The target is a family 2 glycosyltransferase from Fibrobacter sp., or possibly one domain of it: MDDLKVSVIVPVYNVERYLDRCVGSIVGQTYKNLEIILVDDGSPDKSPEMCDVWAKKDARIKVIHKKNGGLGDARNAGLDVASGDLIGFVDSDDWCEPTMYEKMIASYKEHRMPVVVCDVWVDWENGWPSEKKCFGEGSVSWNRI

The starting design is a 71-residue minibinder: DNYYDEKVTVTLIFDEETGDYAEIRYDFEESGIYLIIYLYKENGKWRMEVESNIDDEDFIRKYFNFIFLKR

Modelled complex:
Amino acid sequence: MDDLKVSVIVPVYNVERYLDRCVGSIVGQTYKNLEIILVDDGSPDKSPEMCDVWAKKDARIKVIHKKNGGLGDARNAGLDVASGDLIGFVDSDDWCEPTMYEKMIASYKEHRMPVVVCDVWVDWENGWPSEKKCFGEGSVSWNRI
Amino acid sequence: DNYYDEKVTVTLIFDEETGDYAEIRYDFEESGIYLIIYLYKENGKWRMEVESNIDDEDFIRKYFNFIFLKR
């Protein structure tokens, strides 16, 4: 059983074409202990209604409807209501590999680092299979302040 | 053969004494782009801010793939 709750904050603006894939990928995660916070940033398209439909389908989903203030304002609105032990973000025009949160939580438990960063999937326009963007090809350092 | 990927240096900064501050800094080595995601407590609430030397929100938002400990 998944013992740590992750609040997943999803800013939503003008993403009616992508929102179902994004939210579906979060709902379908192998890690189940999620609070999913969809922050409608005054979206002018169908996205606000789509958020409300998703909230009826999955009890883990909460929706905030707010006046447009930009992605940063939307992320902070989600932070204000997040109740999880950990906080994560997912861009509403993107999607998550099914085991993304399971792997991040496993890394958190193993290393106990206050921040865990994961790779993202890259879709190629030339029809090549999706692939992860390689996070680990750079260098990582810690600086104490 | 990853022609479009740029080597990026990721720096994680954390105030271990308070637990009230963290940064995730991305430095893109070829383009000179930098992106800093600030996470800090202000008046008991977590806030997030972003600093970058570019004004491309579509680019910036791709780097929010992290989780952090809420305390």

The site combines a largely hydrophobic group of target strands, including Ile87, Phe89 and Val115 to Val117, with charged residues such as Arg75, Asp91 and Asp93. The binder's fifth strand pairs with the target backbone here, its helix lies by the charged residues, and its first strand runs beside the target's C-terminal segment. All structures are predicted, and every effect described reflects a computed assessment of the interface rather than a measurement. Each variant is made from, and compared with, the best design so far, called the incumbent.

The first variant is Phe64→Ile, in a binder loop where the ring rests against target Arg75 and Phe89. The replacement is predicted to be harmless, though no improvement, and the starting design stays. Isoleucine reaches both partners, which suggests that an aliphatic side chain can do the ring's job.

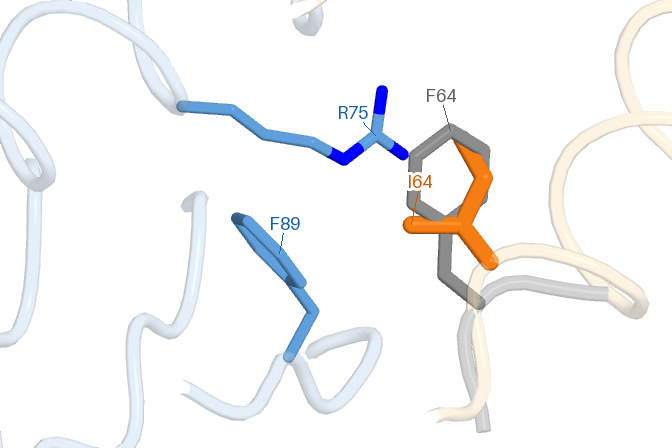
Phe64→Ile beside target Arg75 and Phe89, with the old side chain gray, the new one orange and target residues blue. Each close-up shows one of several predicted models, with close polar atoms joined by dashes; the text goes by what most predictions agree on, which may be fewer bonds.

Ile13→Ala shortens a side chain on the binder's first strand that only grazes target Asn143 and Ile145. Predicted binding is essentially unchanged, and the replacement is not kept. Alanine sits against target Ile145, so the larger side chain was probably contributing little.

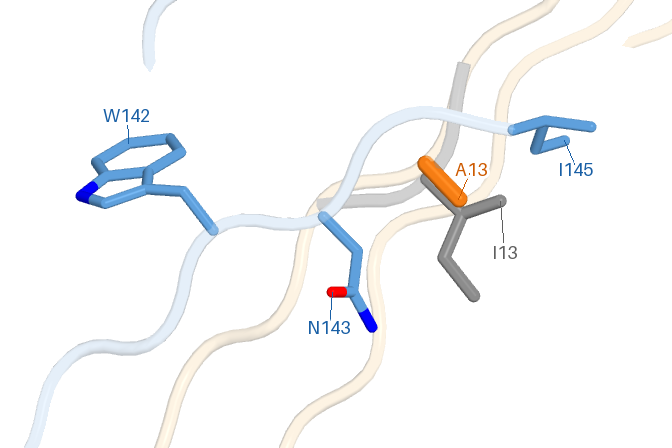
Ile13→Ala near target Trp142, Asn143 and Ile145.

On the binder's second strand, Ala22→Ile replaces a methyl group that scarcely reaches target Val115. This variant is predicted to bind more tightly and becomes the incumbent. Isoleucine meets both Pro114 and Val115 of the target, probably covering nonpolar surface that alanine left open.

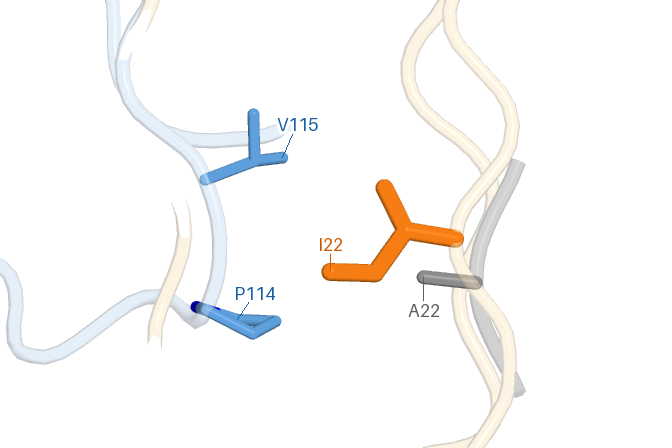
Ala22→Ile with target Pro114 and Val115.

Ile22→Tyr puts an aromatic ring against that same target pair, Pro114 and Val115. The predicted effect is neutral, so Ile22 remains. Tyrosine keeps both contacts, but the binder shifts: its Lys62 gains salt bridges to target Asp91 and Asp93, while its Phe66 and Phe68 leave target Val115. These gains and losses may cancel.

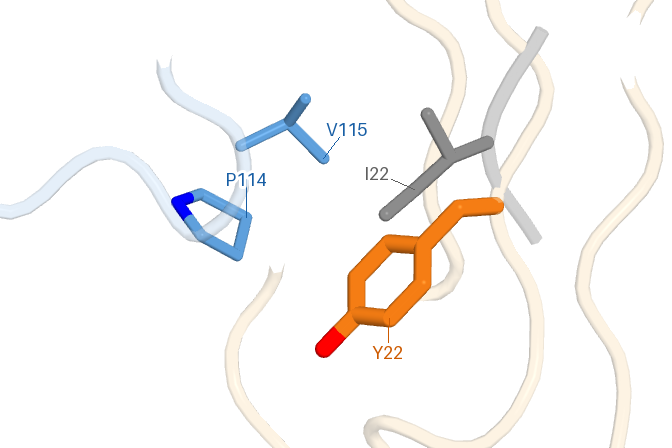
Ile22→Tyr with target Pro114 and Val115.

Phe64→Thr places a small polar residue where the binder's ring touches target Arg75 and Phe89. It is predicted to be harmful and is dropped. Threonine retains Arg75 but loses Phe89. Since isoleucine held both at no cost, hydrophobic contact with target Phe89 appears to matter.

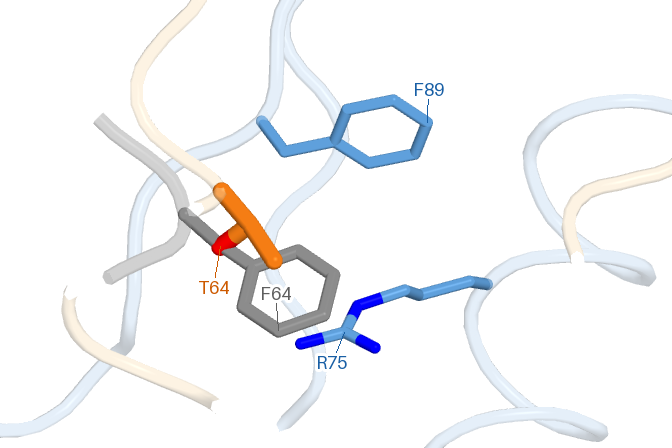
Phe64→Thr beside target Arg75 and Phe89.

Phe14→Trp + Phe64→Ile + Phe66→Val changes three binder rings. Phe14 touches target Met113 and Pro114, Phe64 touches target Arg75 and Phe89, and Phe66 lies among target Phe89, Val115 and Val117. The combination is predicted to bind more weakly and is set aside. In a shifted pose, Trp14 keeps only Pro114, Ile64 keeps its partners, and Val66 trades its hydrophobic neighbors for target Cys118. Ile64 was tolerated alone earlier, so suspicion falls on the other two replacements, without separating them.

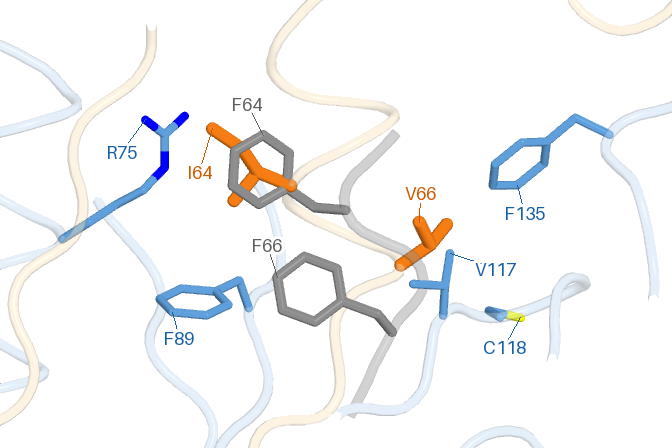
Phe66→Val and Phe64→Ile, with the old binder laid onto the new pose, near target Arg75, Phe89, Val117, Cys118 and Phe135.

Next comes Ile22→Leu + Arg47→Ser + Phe66→Leu. Binder Ile22 covers target Pro114 and Val115, Arg47 hydrogen-bonds to the backbone of target Asn76 and forms a salt bridge with target Asp80, and Phe66 contacts target Phe89, Val115 and Val117. Together the replacements are predicted to destabilize the complex severely, and none is kept. No reliable binding arrangement emerges. Losing either the charge or the ring could be responsible, but no single replacement can be blamed.

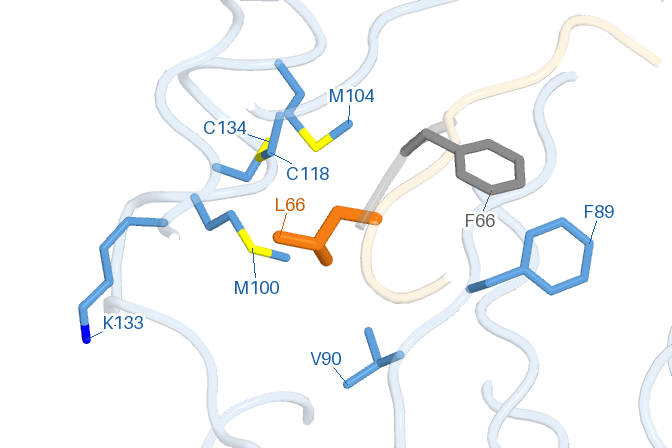
Phe66→Leu with target Phe89, Met100, Met104 and Cys118 among the residues drawn.

In Thr11→Leu + Phe66→Met + Ile67→Trp, binder Thr11 starts with only a glancing contact to target Ser139, and Phe66 has its usual hydrophobic neighbors. Binder Ile67 nestles among target Leu86, Ile87, Tyr101 and Met104, with its backbone bonded to target Val116. Much weaker binding is predicted, and the incumbent stands. The pose moves: Leu11 meets target Ser141, Met66 makes only faint contacts, and Trp67 loses target Tyr101. The bulky indole may displace the fifth strand, though the methionine could also be at fault.

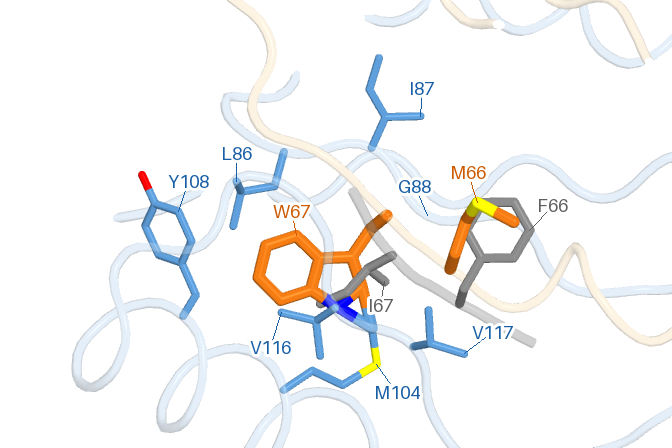
Ile67→Trp and Phe66→Met with target Leu86, Ile87, Met104, Val116 and Val117.

Phe64→Trp enlarges the binder ring that lies on target Arg75 and Phe89. The replacement is predicted to be very harmful and is discarded. Tryptophan contacts target Arg75 and Asp91 instead of Phe89, and binder Arg61 loses its salt bridge to Asp91. As with threonine, the Phe89 contact disappears, so this position seems to need a hydrophobic residue of moderate size.

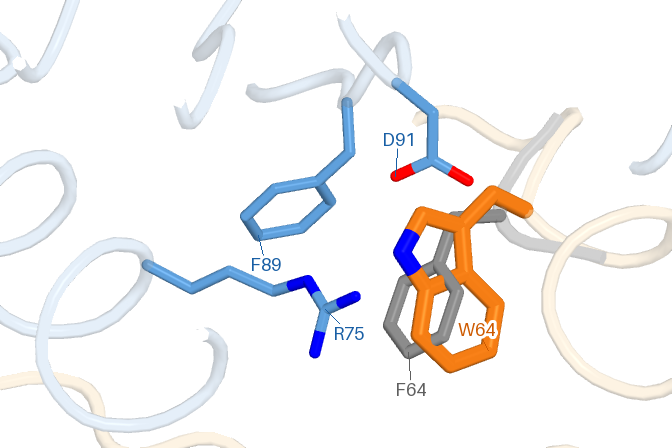
Phe64→Trp with target Arg75, Phe89 and Asp91.

Ile13→Thr adds a hydroxyl at a binder position with no consistent target contact in the incumbent. It is predicted to stabilize the complex and is carried forward alongside Ile22. Threonine hydrogen-bonds to target Asn143 and touches target Ile145, while binder Val10 and Leu12 gain backbone bonds to target Ser141. Alanine made no difference here, so the benefit probably comes from a polar group on a side chain that also favors strand geometry.

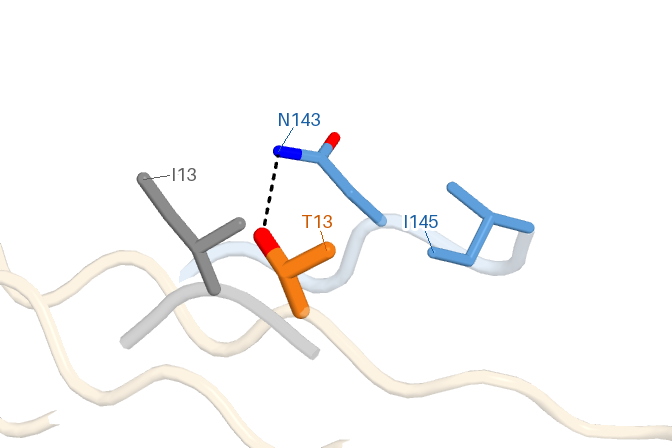
Ile13→Thr with target Asn143 and Ile145.

Asp5→His removes a negative charge from a binder loop close to the likewise negative target Glu137. The change is predicted to be harmless but brings no gain, and Asp5 stays. Histidine only brushes Glu137. Any repulsion may have been weak, as is common where a loop can move and water screens the charges.

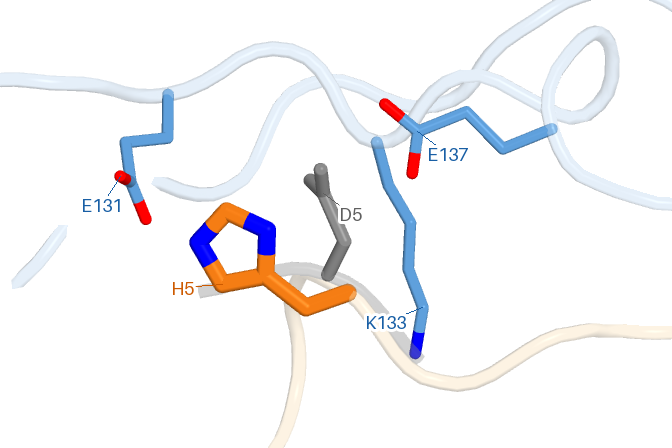
Asp5→His near target Glu131, Lys133 and Glu137.

Glu6→Ser + Phe14→Tyr + Phe66→Tyr introduces three hydroxyls. Binder Glu6 hardly touches target Lys133, Phe14 now lies against target Met113, Pro114, Trp142 and Arg144, and Phe66 sits by target Phe89, Val115 and Val117. The variant is predicted to bind far more weakly and is not adopted. Ser6 grazes target Glu137, Tyr14 keeps Pro114 and Trp142, and Tyr66 moves to target Met100, Cys118 and Val120. Binder Thr13 also loses its hydrogen bond. A hydroxyl may be unwelcome in the nonpolar surroundings of position 66, although this variant does not isolate that effect.

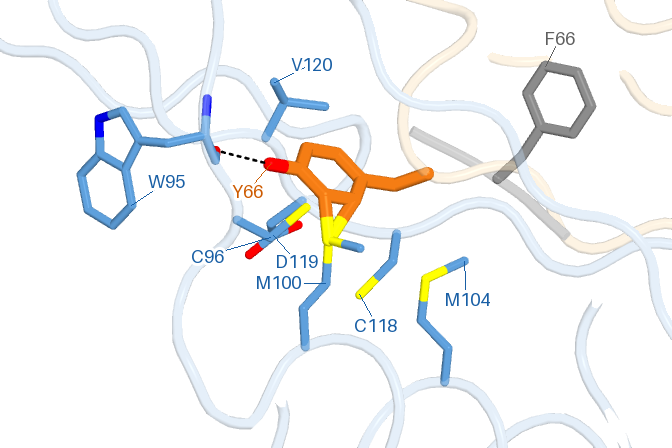
Phe66→Tyr with target Met100, Met104, Cys118 and Val120 among the residues drawn.

Ile67→Pro alters a fifth-strand binder residue that contacts target Leu86, Ile87, Tyr101, Met104 and Ile105 and pairs with the backbone of target Val116. A large destabilization is predicted, and Ile67 is retained. The binder no longer finds a dependable pose. Proline lacks an amide hydrogen and restricts the backbone, so it probably disrupts strand pairing as well as removing hydrophobic bulk.

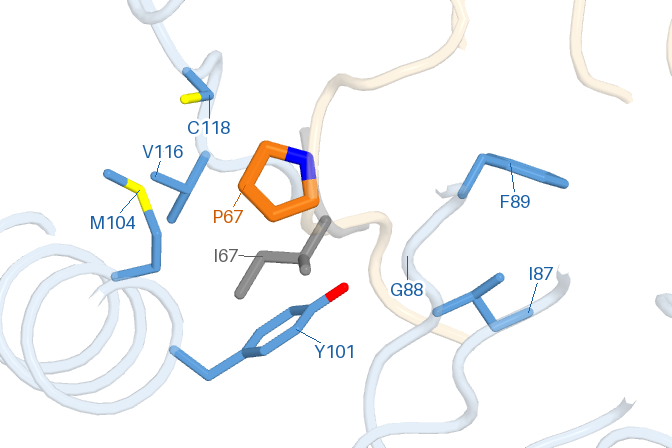
Ile67→Pro with target Ile87, Phe89, Tyr101, Met104 and Val116.

One residue along, Phe68→Asp replaces a binder ring surrounded by target Leu79, Ile87, Phe89 and Val115. This is predicted to be severely harmful and is rejected. The placement of the binder is again uncertain. The likely reason is that a carboxylate would have to shed its water to enter a nonpolar patch that offers nothing in return.

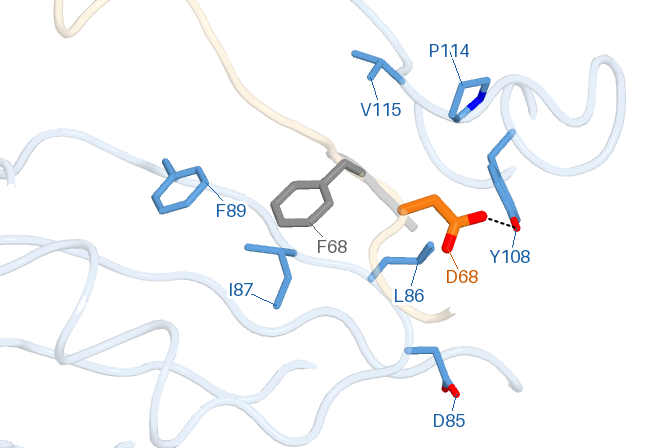
Phe68→Asp with target Leu86, Ile87, Phe89 and Val115.

Val8→Leu + Phe68→Met + Lys70→Leu acts at both ends of the binder. Val8 touches target Phe135, Phe68 fills the patch just described, and Lys70 lies on target Ile87 with a backbone bond to target Asp85. Predicted binding is much weaker, so the incumbent holds. Leu8 preserves its contacts and Leu70 adds target Ala82, Gly84 and Leu86, but Met68 loses target Leu79 and Phe89. Incomplete filling at position 68 is one possible cause among the three changes.

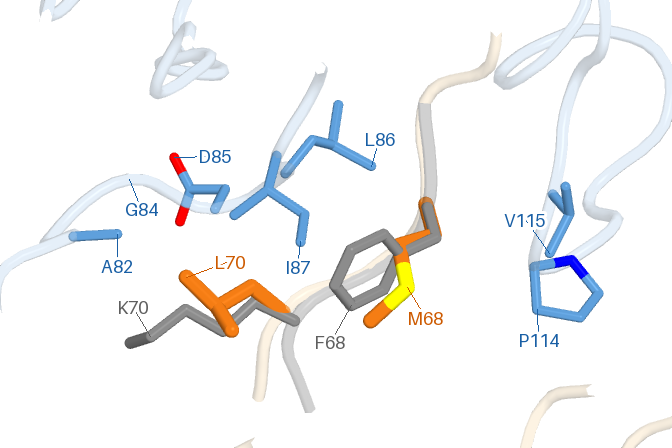
Phe68→Met and Lys70→Leu with target Ala82, Gly84, Leu86, Ile87 and Val115.

Asp5→His + Met48→Leu + Arg61→Lys revisits the binder aspartate near target Glu137. Binder Met48 rests on target Arg75 and Phe89, while Arg61, in the binder helix, touches target Leu71 and forms salt bridges with target Asp91 and Asp93. The set is predicted to be helpful, and all three replacements enter the incumbent. His5 now hydrogen-bonds to target Glu131, and Leu48 and Lys61 keep their predecessors' partners. His5 alone was neutral, so the gain may come from a subtler fit at the other positions or from the combination; the contacts do not settle it.

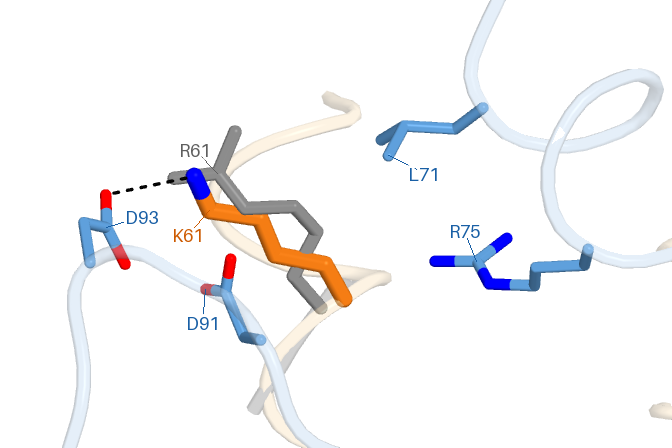
Arg61→Lys with target Leu71, Arg75, Asp91 and Asp93.

Phe66→Met, now on its own, replaces the binder ring among target Phe89, Val115 and Val117. It is predicted to destabilize the complex greatly, and Phe66 stays. Methionine touches the same residues, so the contacts do not explain the size of the loss. A flat, rigid ring may fill this space better than a flexible chain, which would fit the poor predictions for the earlier combinations that changed it.

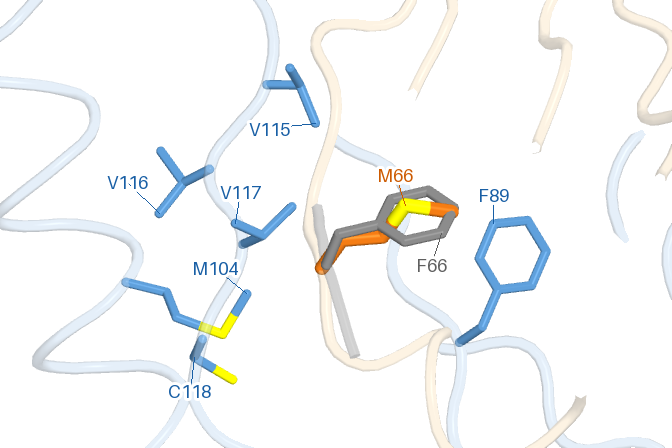
Phe66→Met with target Phe89, Val115 and Val117.

Lys61→Met removes the binder charge that pairs with target Asp91 and Asp93, from a side chain that also touches target Leu71. The variant is predicted to bind more weakly and is not kept. Methionine still reaches Leu71 and Asp91, but the salt bridges vanish and binder Asp58 lies close to target Asp93. With arginine and lysine both accommodated, positive charge seems to be the useful feature.

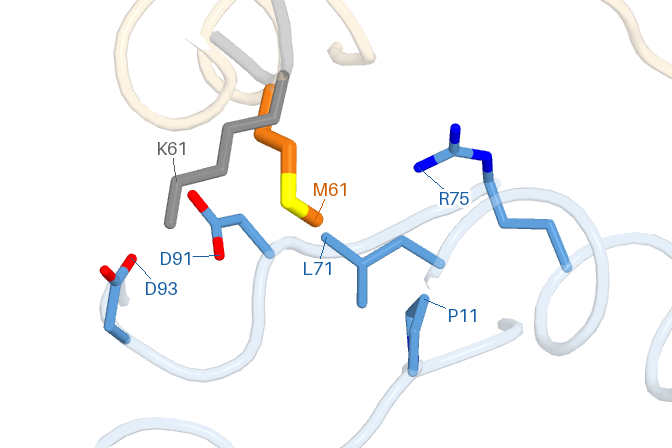
Lys61→Met with target Leu71, Arg75, Asp91 and Asp93.

Leu48→Ile changes the branching of a fourth-strand binder residue that touches target Arg75 and Phe89 and bonds through its backbone to target Asn76. Its predicted effect is negligible, and Leu48 remains. Isoleucine keeps those contacts and adds target Leu79, while binder Lys61 slips off target Leu71. Either aliphatic shape appears to fit.

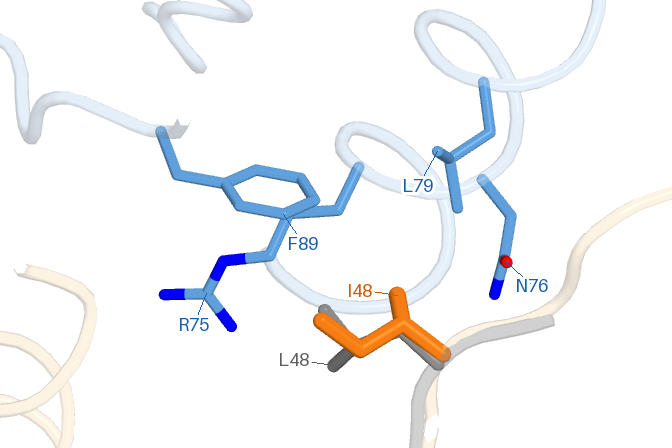
Leu48→Ile with target Arg75, Asn76, Leu79 and Phe89.

The best design overall carries Asp5→His + Ile13→Thr + Ala22→Ile + Met48→Leu + Arg61→Lys. It is predicted to bind much more tightly than the start, with a confidently modelled interface: DNYYHEKVTVTLTFDEETGDYIEIRYDFEESGIYLIIYLYKENGKWRLEVESNIDDEDFIKKYFNFIFLKR

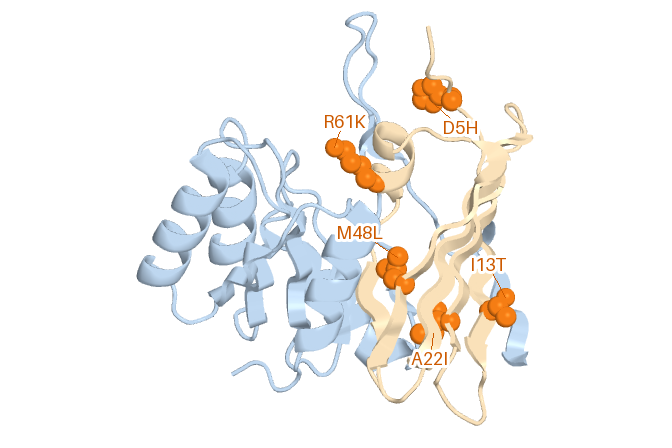
The whole final complex, with the target pale blue, the binder pale orange and the side chains that differ from the start shown as orange spheres.

Against this target, the predictions favor a hydrophobic fifth strand paired with the target backbone. Binder Phe66 and Phe68 cover the patch around target Phe89 and Val115, and Ile67 reaches toward target Tyr101 and Met104. Binder position 64 needs to touch target Phe89, as phenylalanine and isoleucine do, and position 48 accepts leucine or isoleucine. At binder position 22, isoleucine or tyrosine suits target Val115 better than alanine.

Around this core, the predictions favor well-placed polar groups: threonine at binder position 13 for target Asn143, and a positive charge at position 61 for target Asp91 and Asp93. Binder Phe14 and Arg47 also make close contacts, but they were changed only in combinations, so their individual importance is uncertain. The replacements to avoid, by these predictions, are threonine or tryptophan at binder position 64, loss of phenylalanine at 66, proline at 67, an acidic residue at 68 and an uncharged side chain such as methionine at 61.